The binder, a nanobody, covers the N-terminal strand of a DUF2190 domain-containing protein from Nitrobacteraceae, along with a neighbouring patch formed mostly by loops. The structures, and every effect on binding described here, come from a prediction model rather than from the bench.

Target sequence: MTTELTGHNRSAVAGADLSASQNLIVKAQSDGTLVLAAAATDAIVGVLKNYPVSGHQAVYQFTGVTKVKAGGTINPGDFVTSNGSGAAVSTTTNGDTVIGRYVGTAAAASGDLIEVQMGIFRY

Starting nanobody: EVQLLESGGGLVQPGGSLRLSCAASGRTISNYNLAWFRQAPGKERELVSEILSSGSTYYADSVKGRFTISRDNSKNTLYLQMNSLKPEDTAVYYCNAYRVTEITFEQYWGQGTLVTVSS

Predicted starting complex, target first:
């Protein structure tokens, strides 16, 4: 099975064990390390692509289309942000950090791996 | 495109040893990060060990001191030497390779090889 994603990637040191967190949303901490986002208002930087353990390089994608794990029902065209577990959820709330827009053609359910056109901004 | 094929699984008694191989084809894997994952029945797949293209290694706490990951770039092959096997090591073991550039991420999985540790 193969996966190739096209978009810009950056890396930073993992600040926690993220080996079970592939395709979840990550935030930057004040020391520059990456951890899972835990709230929609976090300093979200992108979607984790690899499976780093603490102290290893975490690779995240922040442009292009990427796959991210859904944390609830997401309808086509919804803007998405992070829930408390780093999973994507729909948002229309001012102040949320949007990571992008769901580009599928059918409603997605919690646990689905969804394609998001990345574009990080404050709603 | 990279194709990965695992081999070396089987039935072994507790305390025994097995060596898993993952033969890659399609491209050389010298600049890929390589890993072994395992999935026991009813459980999520978990990272067992990783060897980066730089040669740096990682081992899950549950296997440290018992398992050794290695790569032979001239044979395009990843290995996992598993010693002192326990019943809790019973799982399907999967080979993974990934490469990241500034603008791409590519990842490949093998089909898996079954390891059963029982009396």
């Amino acid at each position: 099975m193969t996966t190739e994603l096209t978009g810009h990637n950056r890396s930073a040191v993992a600040g926690a064990d993220l080996s079970a967190s592939q395709n979840l949303i990550v935030k930057a901490q004040s020391d520059g390390t990456l951890v899972l986002a835990a709230a929609a208002t976090d300093a979200i930087v992108g979607v984790l692509k690899n499976y780093p353990v603490s102290g290893h390089q975490a690779v995240y994608q922040f442009t292009g289309v990427t796959k991210v794990k859904a944390g609830g029902t997401i309808n086509p065209g919804d803007f998405v942000t992070s829930n408390g577990s780093g999973a994507a959820v729909s948002t229309t709330t001012n102040g949320d950090t949007v990571i992008g827009r769901y580009v599928g053609t059918a409603a997605a359910a919690s646990g689905d791996l969804i394609e998001v056109q990345m574009g990080i901004f404050r709603y | 495109e990279v194709q990965l094929l695992e081999s070396g699984g089987g039935l072994v008694q507790p305390g025994g040893s097995l060596r898993l191989s993952c033969a890659a084809s399609g491209r050389t894997i010298s600049n890929y990060n390589l890993a072994w994952f395992r999935q026991a029945p009813g459980k999520e797949r978990e990272l067992v060990s990783e060897i980066l293209s730089s040669g740096s290694t990682y081992y899950a706490d549950s296997v440290k001191g018992r398992f050794t990951i290695s790569r032979d770039n001239s044979k395009n092959t990843l290995y996992l030497q598993m010693n002192s096997l326990k019943p809790e090591d019973t799982a399907v073991y999967y080979c993974n390779a990934y490469r990241v550039t500034e603008i791409t991420f590519e990842q490949y999985w093998g089909q898996g090889t079954l390891v059963t540790v029982s009396s």

Numbering is sequential along each chain, not by an antibody scheme. CDR3 runs alongside the target's N-terminus like an added strand, making backbone hydrogen bonds to its Met1, Thr3, Leu5, Gly7 and Asn9. The binder's Ala35, Phe37, Leu47, Glu50, Asn96 and Tyr98 surround the target's Tyr51. Each variant is built on, and compared with, the best design so far, called the reference.

## Variant 1: positions 96, 105 and 106

The CDR3 mutations p.Asn96Trp, p.Phe105Asp and p.Glu106Gln score far below the starting design. No reliable binding mode emerges. In the reference, Asn96 hydrogen-bonds to the target's Tyr51, Phe105 rests on its Leu5 and Lys49, and Glu106 lies against its Glu4. Tryptophan may crowd Tyr51, and aspartate is poorly suited to a leucine surface, but the effects cannot be separated.

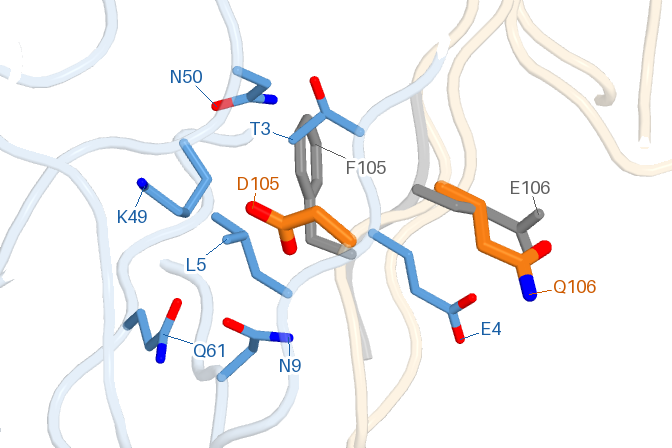
p.Phe105Asp and p.Glu106Gln, laid onto the earlier pose near the target's Glu4, Leu5 and Lys49, with old side chains gray, new ones orange and target residues blue. Each close-up shows one of several predicted models, with close polar atoms joined by dashes; the text counts only contacts that most of the models share.

## Variant 2: positions 50, 98 and 105

Combining p.Glu50Arg in CDR2 with p.Tyr98His and p.Phe105Leu in CDR3 scores far below the reference. Placement on the target becomes uncertain. Glu50 and Tyr98 normally touch the target's Tyr51, and Tyr98 also hydrogen-bonds to its Asn50. Reversing a charge there while shrinking two aromatic residues plausibly disturbs the fit.

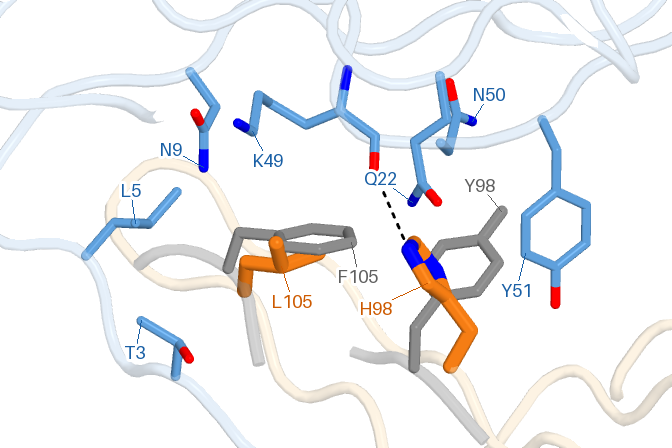
p.Phe105Leu and p.Tyr98His beside the target's Leu5, Lys49, Asn50 and Tyr51.

## Variant 3: position 52

With p.Leu52Phe in CDR2, the design scores above the reference. Leucine has no consistent contact, whereas phenylalanine reaches the target's His56, which the binder's Tyr58 now touches too. The larger, flat ring probably offers the histidine a better packing surface. This variant becomes the reference.

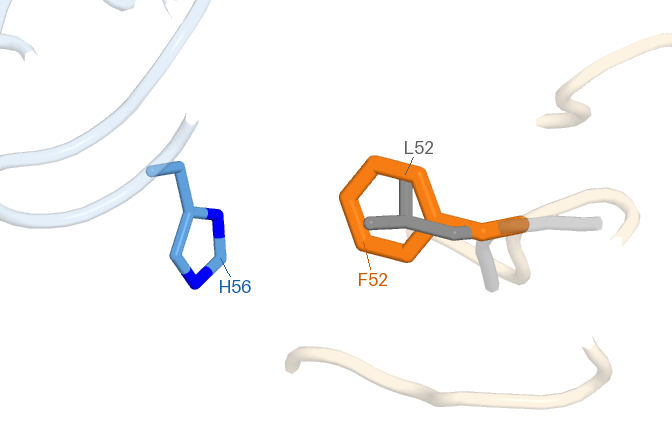
p.Leu52Phe with the target's His56.

## Variant 4: positions 58, 106 and 108

The set p.Tyr58Ile, p.Glu106Tyr and p.Tyr108Lys scores above the reference. In CDR2, Ile58 keeps the contacts with the target's Val53 and His56. In CDR3, Glu106 sat close to the like charge of the target's Glu4, and the neutral tyrosine now covers both Glu4 and Thr2. Lys108 still leans on Thr2 and adds a hydrogen bond to it, while the binder's Phe105 extends to the target's Thr3. Relief of repulsion is an attractive explanation, though this variant alone cannot assign credit. All three mutations are carried forward.

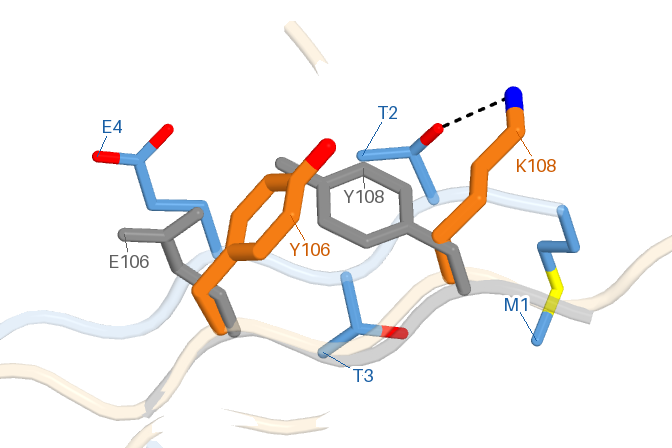
p.Glu106Tyr and p.Tyr108Lys along the target's Met1 to Glu4.

## Variant 5: position 106

The reversion p.Tyr106Glu scores far below the reference. Where tyrosine covered the target's Thr2 and Glu4, glutamate only grazes Thr3 and Glu4. The binder's Phe105 loses Thr3, and its Trp109 loses the backbone bond to the target's Met1. Tyrosine therefore clearly outperforms glutamate here, probably because its ring steadies the end of the paired strands without putting one acid beside another.

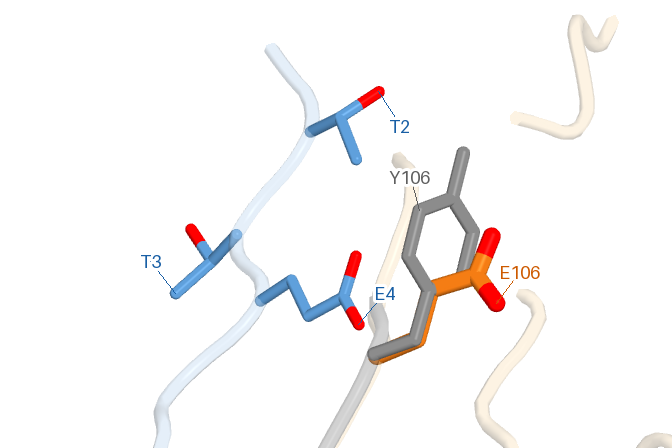
p.Tyr106Glu opposite the target's Thr2, Thr3 and Glu4.

## Variant 6: positions 58, 96 and 103

Together, p.Ile58Tyr, p.Asn96Thr and p.Ile103Thr score above the reference. The restored Tyr58 touches the target's Val53 and His56, as isoleucine did. Thr96 stays against the target's Tyr51 without asparagine's hydrogen bond, so that bond appears dispensable. Thr103 keeps the backbone bond to the target's Gly7, and is more polar than isoleucine while retaining the branched shape that suits extended chains. The contacts do not explain the gain. This variant is the new reference.

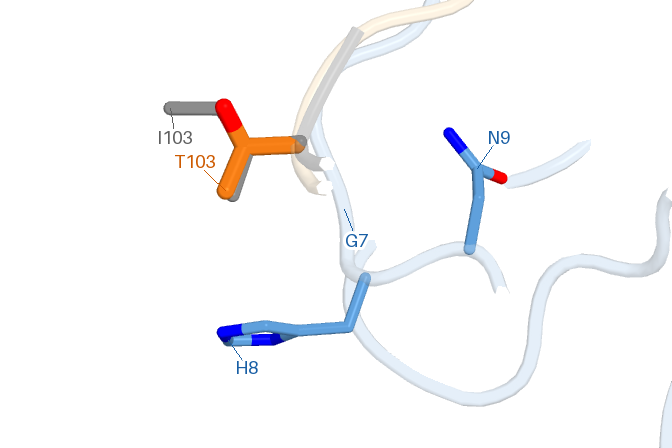
p.Ile103Thr next to the target's Gly7, His8 and Asn9.

## Variant 7: positions 50, 102 and 106

A variant carrying p.Glu50Ala, p.Glu102Asp and p.Tyr106Trp scores far below the reference. Ala50 no longer reaches the target's Tyr51, and the binder's Glu1 loses a hydrogen bond to the target's Thr2. Asp102 keeps the backbone bond to the target's Asn9, and Trp106 still covers Thr2 and Glu4. A gap beside Tyr51 is one possible cause, but the bulkier tryptophan and shorter aspartate cannot be ruled out.

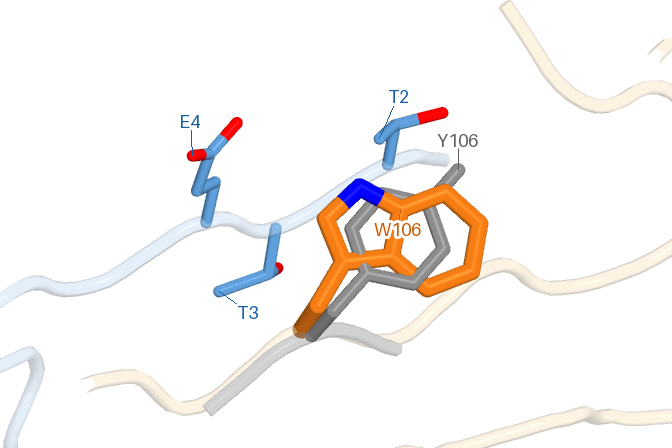
p.Tyr106Trp against the target's Thr2, Thr3 and Glu4.

## Variant 8: position 33

On its own, p.Asn33Asp in CDR1 scores far below the reference. Neither residue has a persistent target contact, yet the binder's Phe52 comes away from the target's His56, and Thr96 from the target's Tyr51. The effect seems indirect. The added charge may unsettle neighbouring binder loops, although the contacts reveal no mechanism.

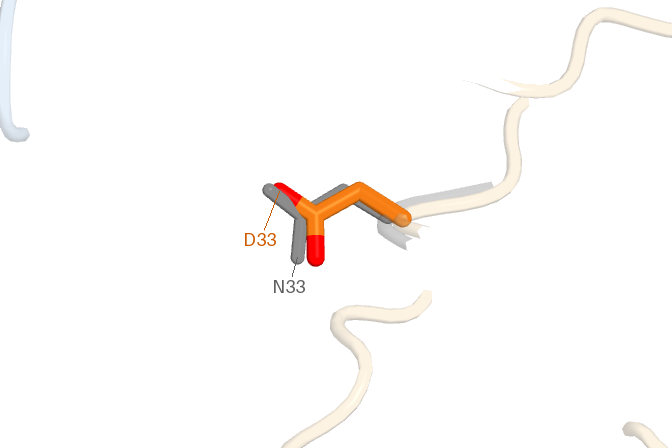
p.Asn33Asp, with no target residue close enough to be drawn.

## Variant 9: position 107

The single mutation p.Gln107Gly scores far below the reference. The model no longer settles on a binding mode. Gln107 holds the target twice, pairing with the backbone of Thr3 and hydrogen-bonding to Gln22. Glycine has no side chain to offer and makes the backbone more flexible, and either change could loosen this part of CDR3.

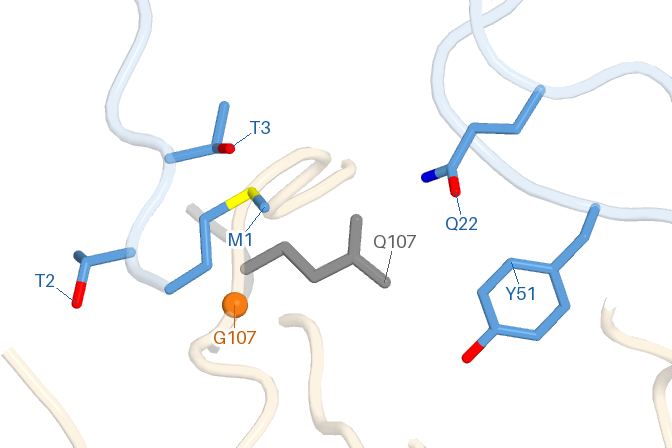
p.Gln107Gly, laid onto the earlier pose near the target's Thr3 and Gln22.

## Variant 10: position 102

With p.Glu102Leu, the design scores about level with the reference. Both residues make the same backbone bond to the target's Asn9, which suggests that the main chain does the work here. The reference keeps Glu102.

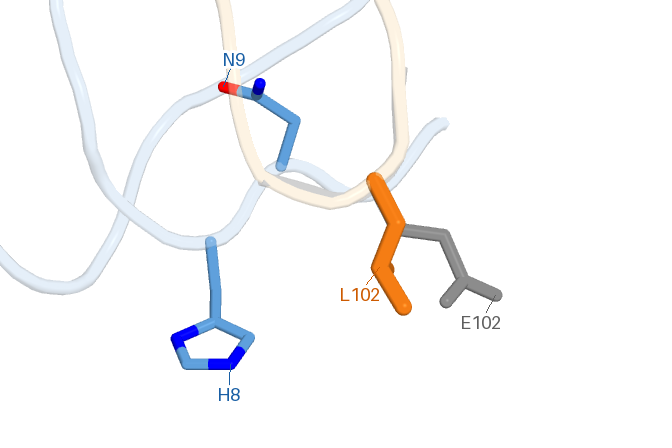
p.Glu102Leu beside the target's His8 and Asn9.

## Variant 11: positions 100, 104 and 105

Introducing p.Val100Ser, p.Thr104Ser and p.Phe105Pro gives a design that scores far below the reference. Its position on the target is unresolved. In the reference, Val100 touches the target's Asn9 and Val59, Thr104 makes a backbone-mediated bond to Asn9, and Phe105 pairs with the target's Leu5. Proline lacks the amide hydrogen used in strand pairing, which makes it a natural suspect, but the serines also remove nonpolar bulk.

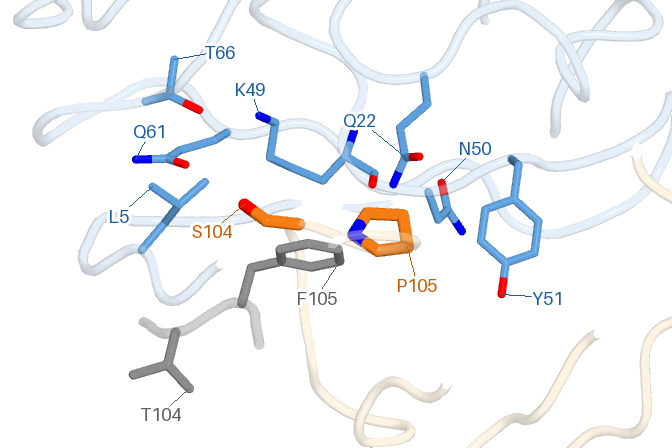
p.Phe105Pro and p.Thr104Ser, laid onto the earlier pose near the target's Leu5, Lys49 and Asn50.

## Variant 12: positions 35, 103 and 106

The mutations p.Ala35Phe, p.Thr103Val and p.Tyr106Leu score far below the reference. There is no dependable complex to inspect. Ala35, in CDR1, already touches the target's Tyr51, so a phenyl ring may not fit. Valine also removes the hydroxyl from the residue paired with the target's Gly7, and leucine replaces the ring over its Thr2 and Glu4.

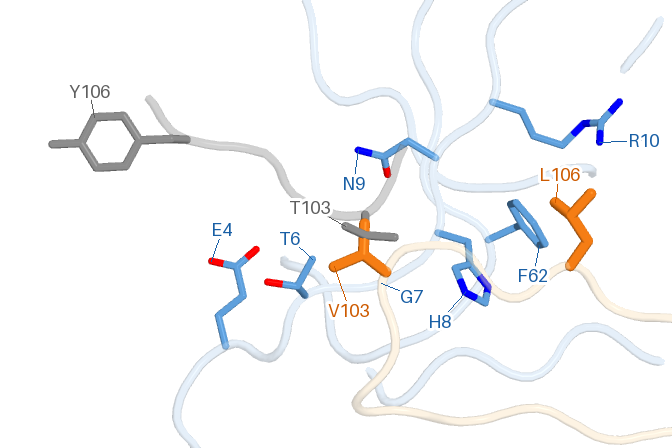
p.Thr103Val and p.Tyr106Leu near the target's Glu4, Thr6, Gly7 and His8.

## Variant 13: positions 103, 104 and 107

Taken together, p.Thr103Asn, p.Thr104Val and p.Gln107Gly score far below the reference. Docking is again uncertain. The original residues bond to the target's Gly7, Asn9, Thr3 and Gln22. Since Gly107 has a similar effect alone, we learn little about the other two mutations.

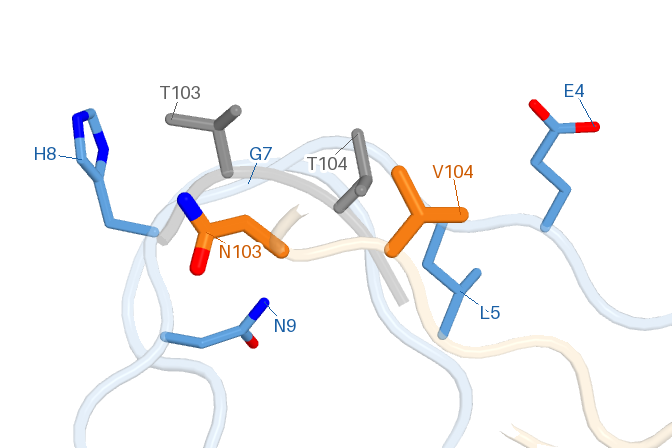
p.Thr103Asn and p.Thr104Val, laid onto the earlier pose near the target's Leu5, Gly7 and Asn9.

## Variant 14: positions 98, 103 and 105

The combination of p.Tyr98Phe, p.Thr103Ser and p.Phe105Leu scores far below the reference. Phe98 touches the target's Lys49, Asn50 and Tyr51 but, lacking the hydroxyl, loses the hydrogen bond to Asn50. Leu105 keeps the target's Leu5 and Lys49 but misses Thr3, while Ser103 preserves the bond to its Gly7. The binder's Thr96 leaves Tyr51, although its Glu50 gains a hydrogen bond there and its Trp109 now rests on the target's Met1. These gains apparently cannot offset the losses.

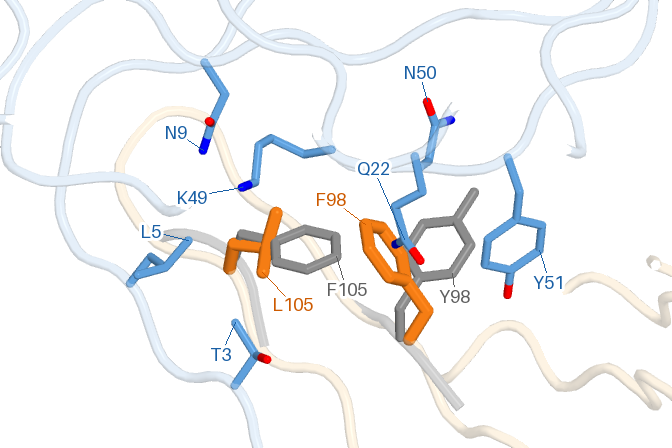
p.Phe105Leu and p.Tyr98Phe among the target's Thr3, Leu5, Lys49, Asn50 and Tyr51.

## Variant 15: positions 106, 107 and 108

With p.Tyr106Glu, p.Gln107Glu and p.Lys108Tyr, the design scores far below the reference. Glu106 sits near the negative charge of the target's Glu4, while Glu107 retains the bonds to its Thr3 and Gln22. Tyr108 touches the target's Thr2 without lysine's hydrogen bond. The binder's Glu1 also loses its bond to Thr2, and Phe105 loses Thr3. Given variant 5, Glu106 could be enough to explain the drop.

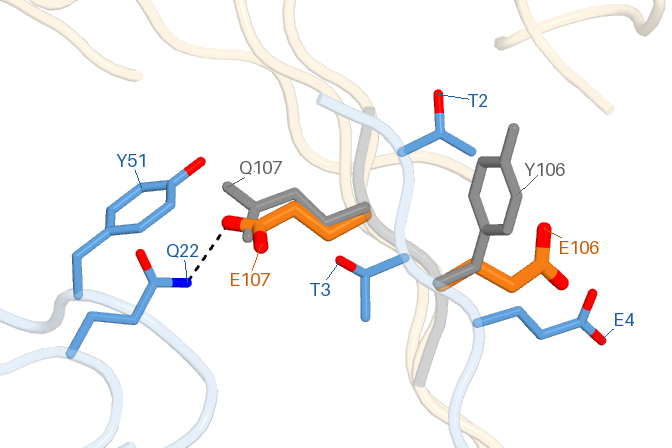
p.Gln107Glu and p.Tyr106Glu facing the target's Thr3, Glu4 and Gln22.

## Variant 16: positions 58, 98 and 103

The trio p.Tyr58Asn, p.Tyr98Ala and p.Thr103Ala scores far below the reference. No convincing arrangement of the chains is found. The mutations remove one ring from the target's Val53 and His56, another from its Asn50 and Tyr51, and trim the residue paired with its Gly7. The combined loss of packing surface is a likely cause.

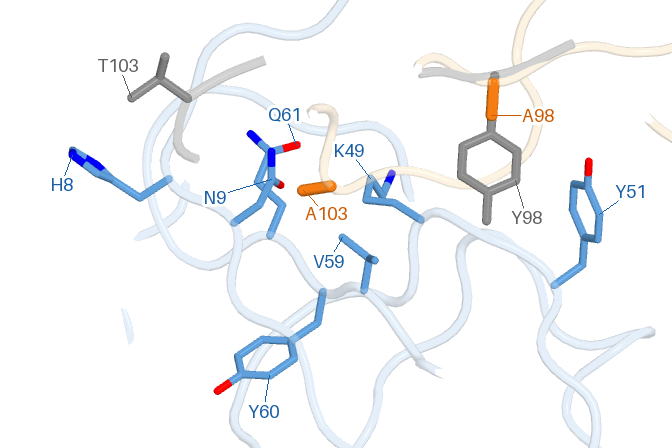
p.Thr103Ala and p.Tyr98Ala, laid onto the earlier pose near the target's His8, Asn9, Lys49 and Tyr51.

## Variant 17: positions 58, 104 and 106

A design with p.Tyr58His, p.Thr104Gln and p.Tyr106Met scores below the reference. His58 keeps the target's Val53 and His56, and Gln104 keeps the bond to its Asn9, but Met106 covers Glu4 without reaching Thr2. The binder's Phe105 trades packing on the target's Thr3 and Leu5 for Asn50, and Trp109 loses its bond to the target's Met1. The resemblance to variant 5 hints that the ring at 106 supports its neighbours, though methionine is not tested alone.

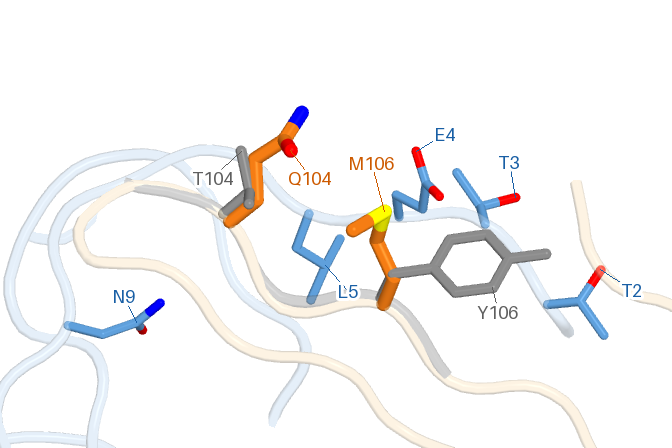
p.Thr104Gln and p.Tyr106Met along the target's Thr2, Glu4, Leu5 and Asn9.

## Variant 18: position 101

The mutation p.Thr101His scores below the reference. Threonine makes a backbone-mediated bond to the target's Asn9, whereas histidine holds no lasting contact. The binder's Val100 and Glu102 also let go of Asn9, and its Glu1 loses the target's Thr2. Thr103 instead bonds to Asn9 and touches the target's His8. The larger residue appears to rearrange the CDR3 turn into a less favourable shape.

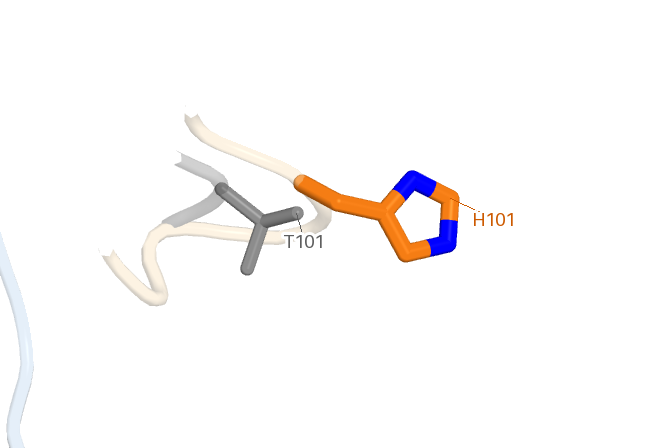
p.Thr101His, with no target residue close enough to be drawn.

## What the target wants

The best design is variant 6, which scores far above the start and has a confidently predicted interface. It carries p.Leu52Phe, p.Asn96Thr, p.Ile103Thr, p.Glu106Tyr and p.Tyr108Lys.

Final nanobody: EVQLLESGGGLVQPGGSLRLSCAASGRTISNYNLAWFRQAPGKERELVSEIFSSGSTYYADSVKGRFTISRDNSKNTLYLQMNSLKPEDTAVYYCTAYRVTETTFYQKWGQGTLVTVSS

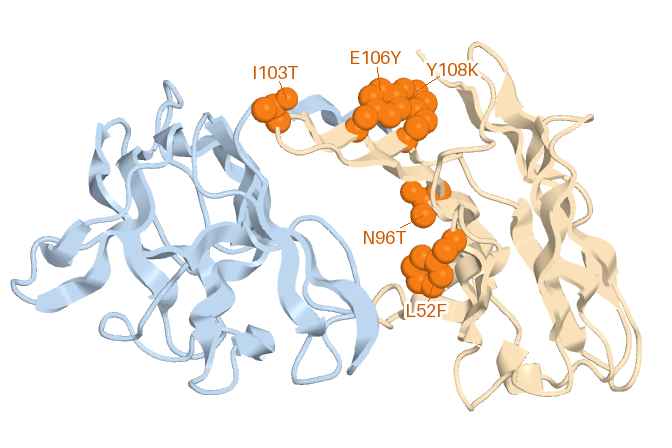
The final complex, with the target pale blue, the binder pale orange and side chains that differ from the start as orange spheres.

The predictions favor a CDR3 that pairs with the target's N-terminus through binder positions 101 to 109. Single mutations support tyrosine at 106 over the target's Thr2 and Glu4, glutamine at 107 by its Gln22, and threonine at 101 by its Asn9. Position 102 accepts glutamate or leucine. Phe105, Thr103 and Lys108 belong to the preferred strand too, although they are only changed in combinations.

On the adjoining patch, the models favor an aromatic ring at binder position 52 against the target's His56, with Tyr58 alongside. Around the target's Tyr51, the best design has small residues at 35 and 96, together with Phe37, Leu47, Glu50 and a Tyr98 that bonds to the target's Asn50.

The clearest things to avoid for predicted binding are glutamate at 106, glycine at 107, aspartate at 33 and, less severely, histidine at 101. Grouped mutations also caution against proline in the paired strand, bulky residues at 35 or 96, and shrinking the rings at 98 and 105.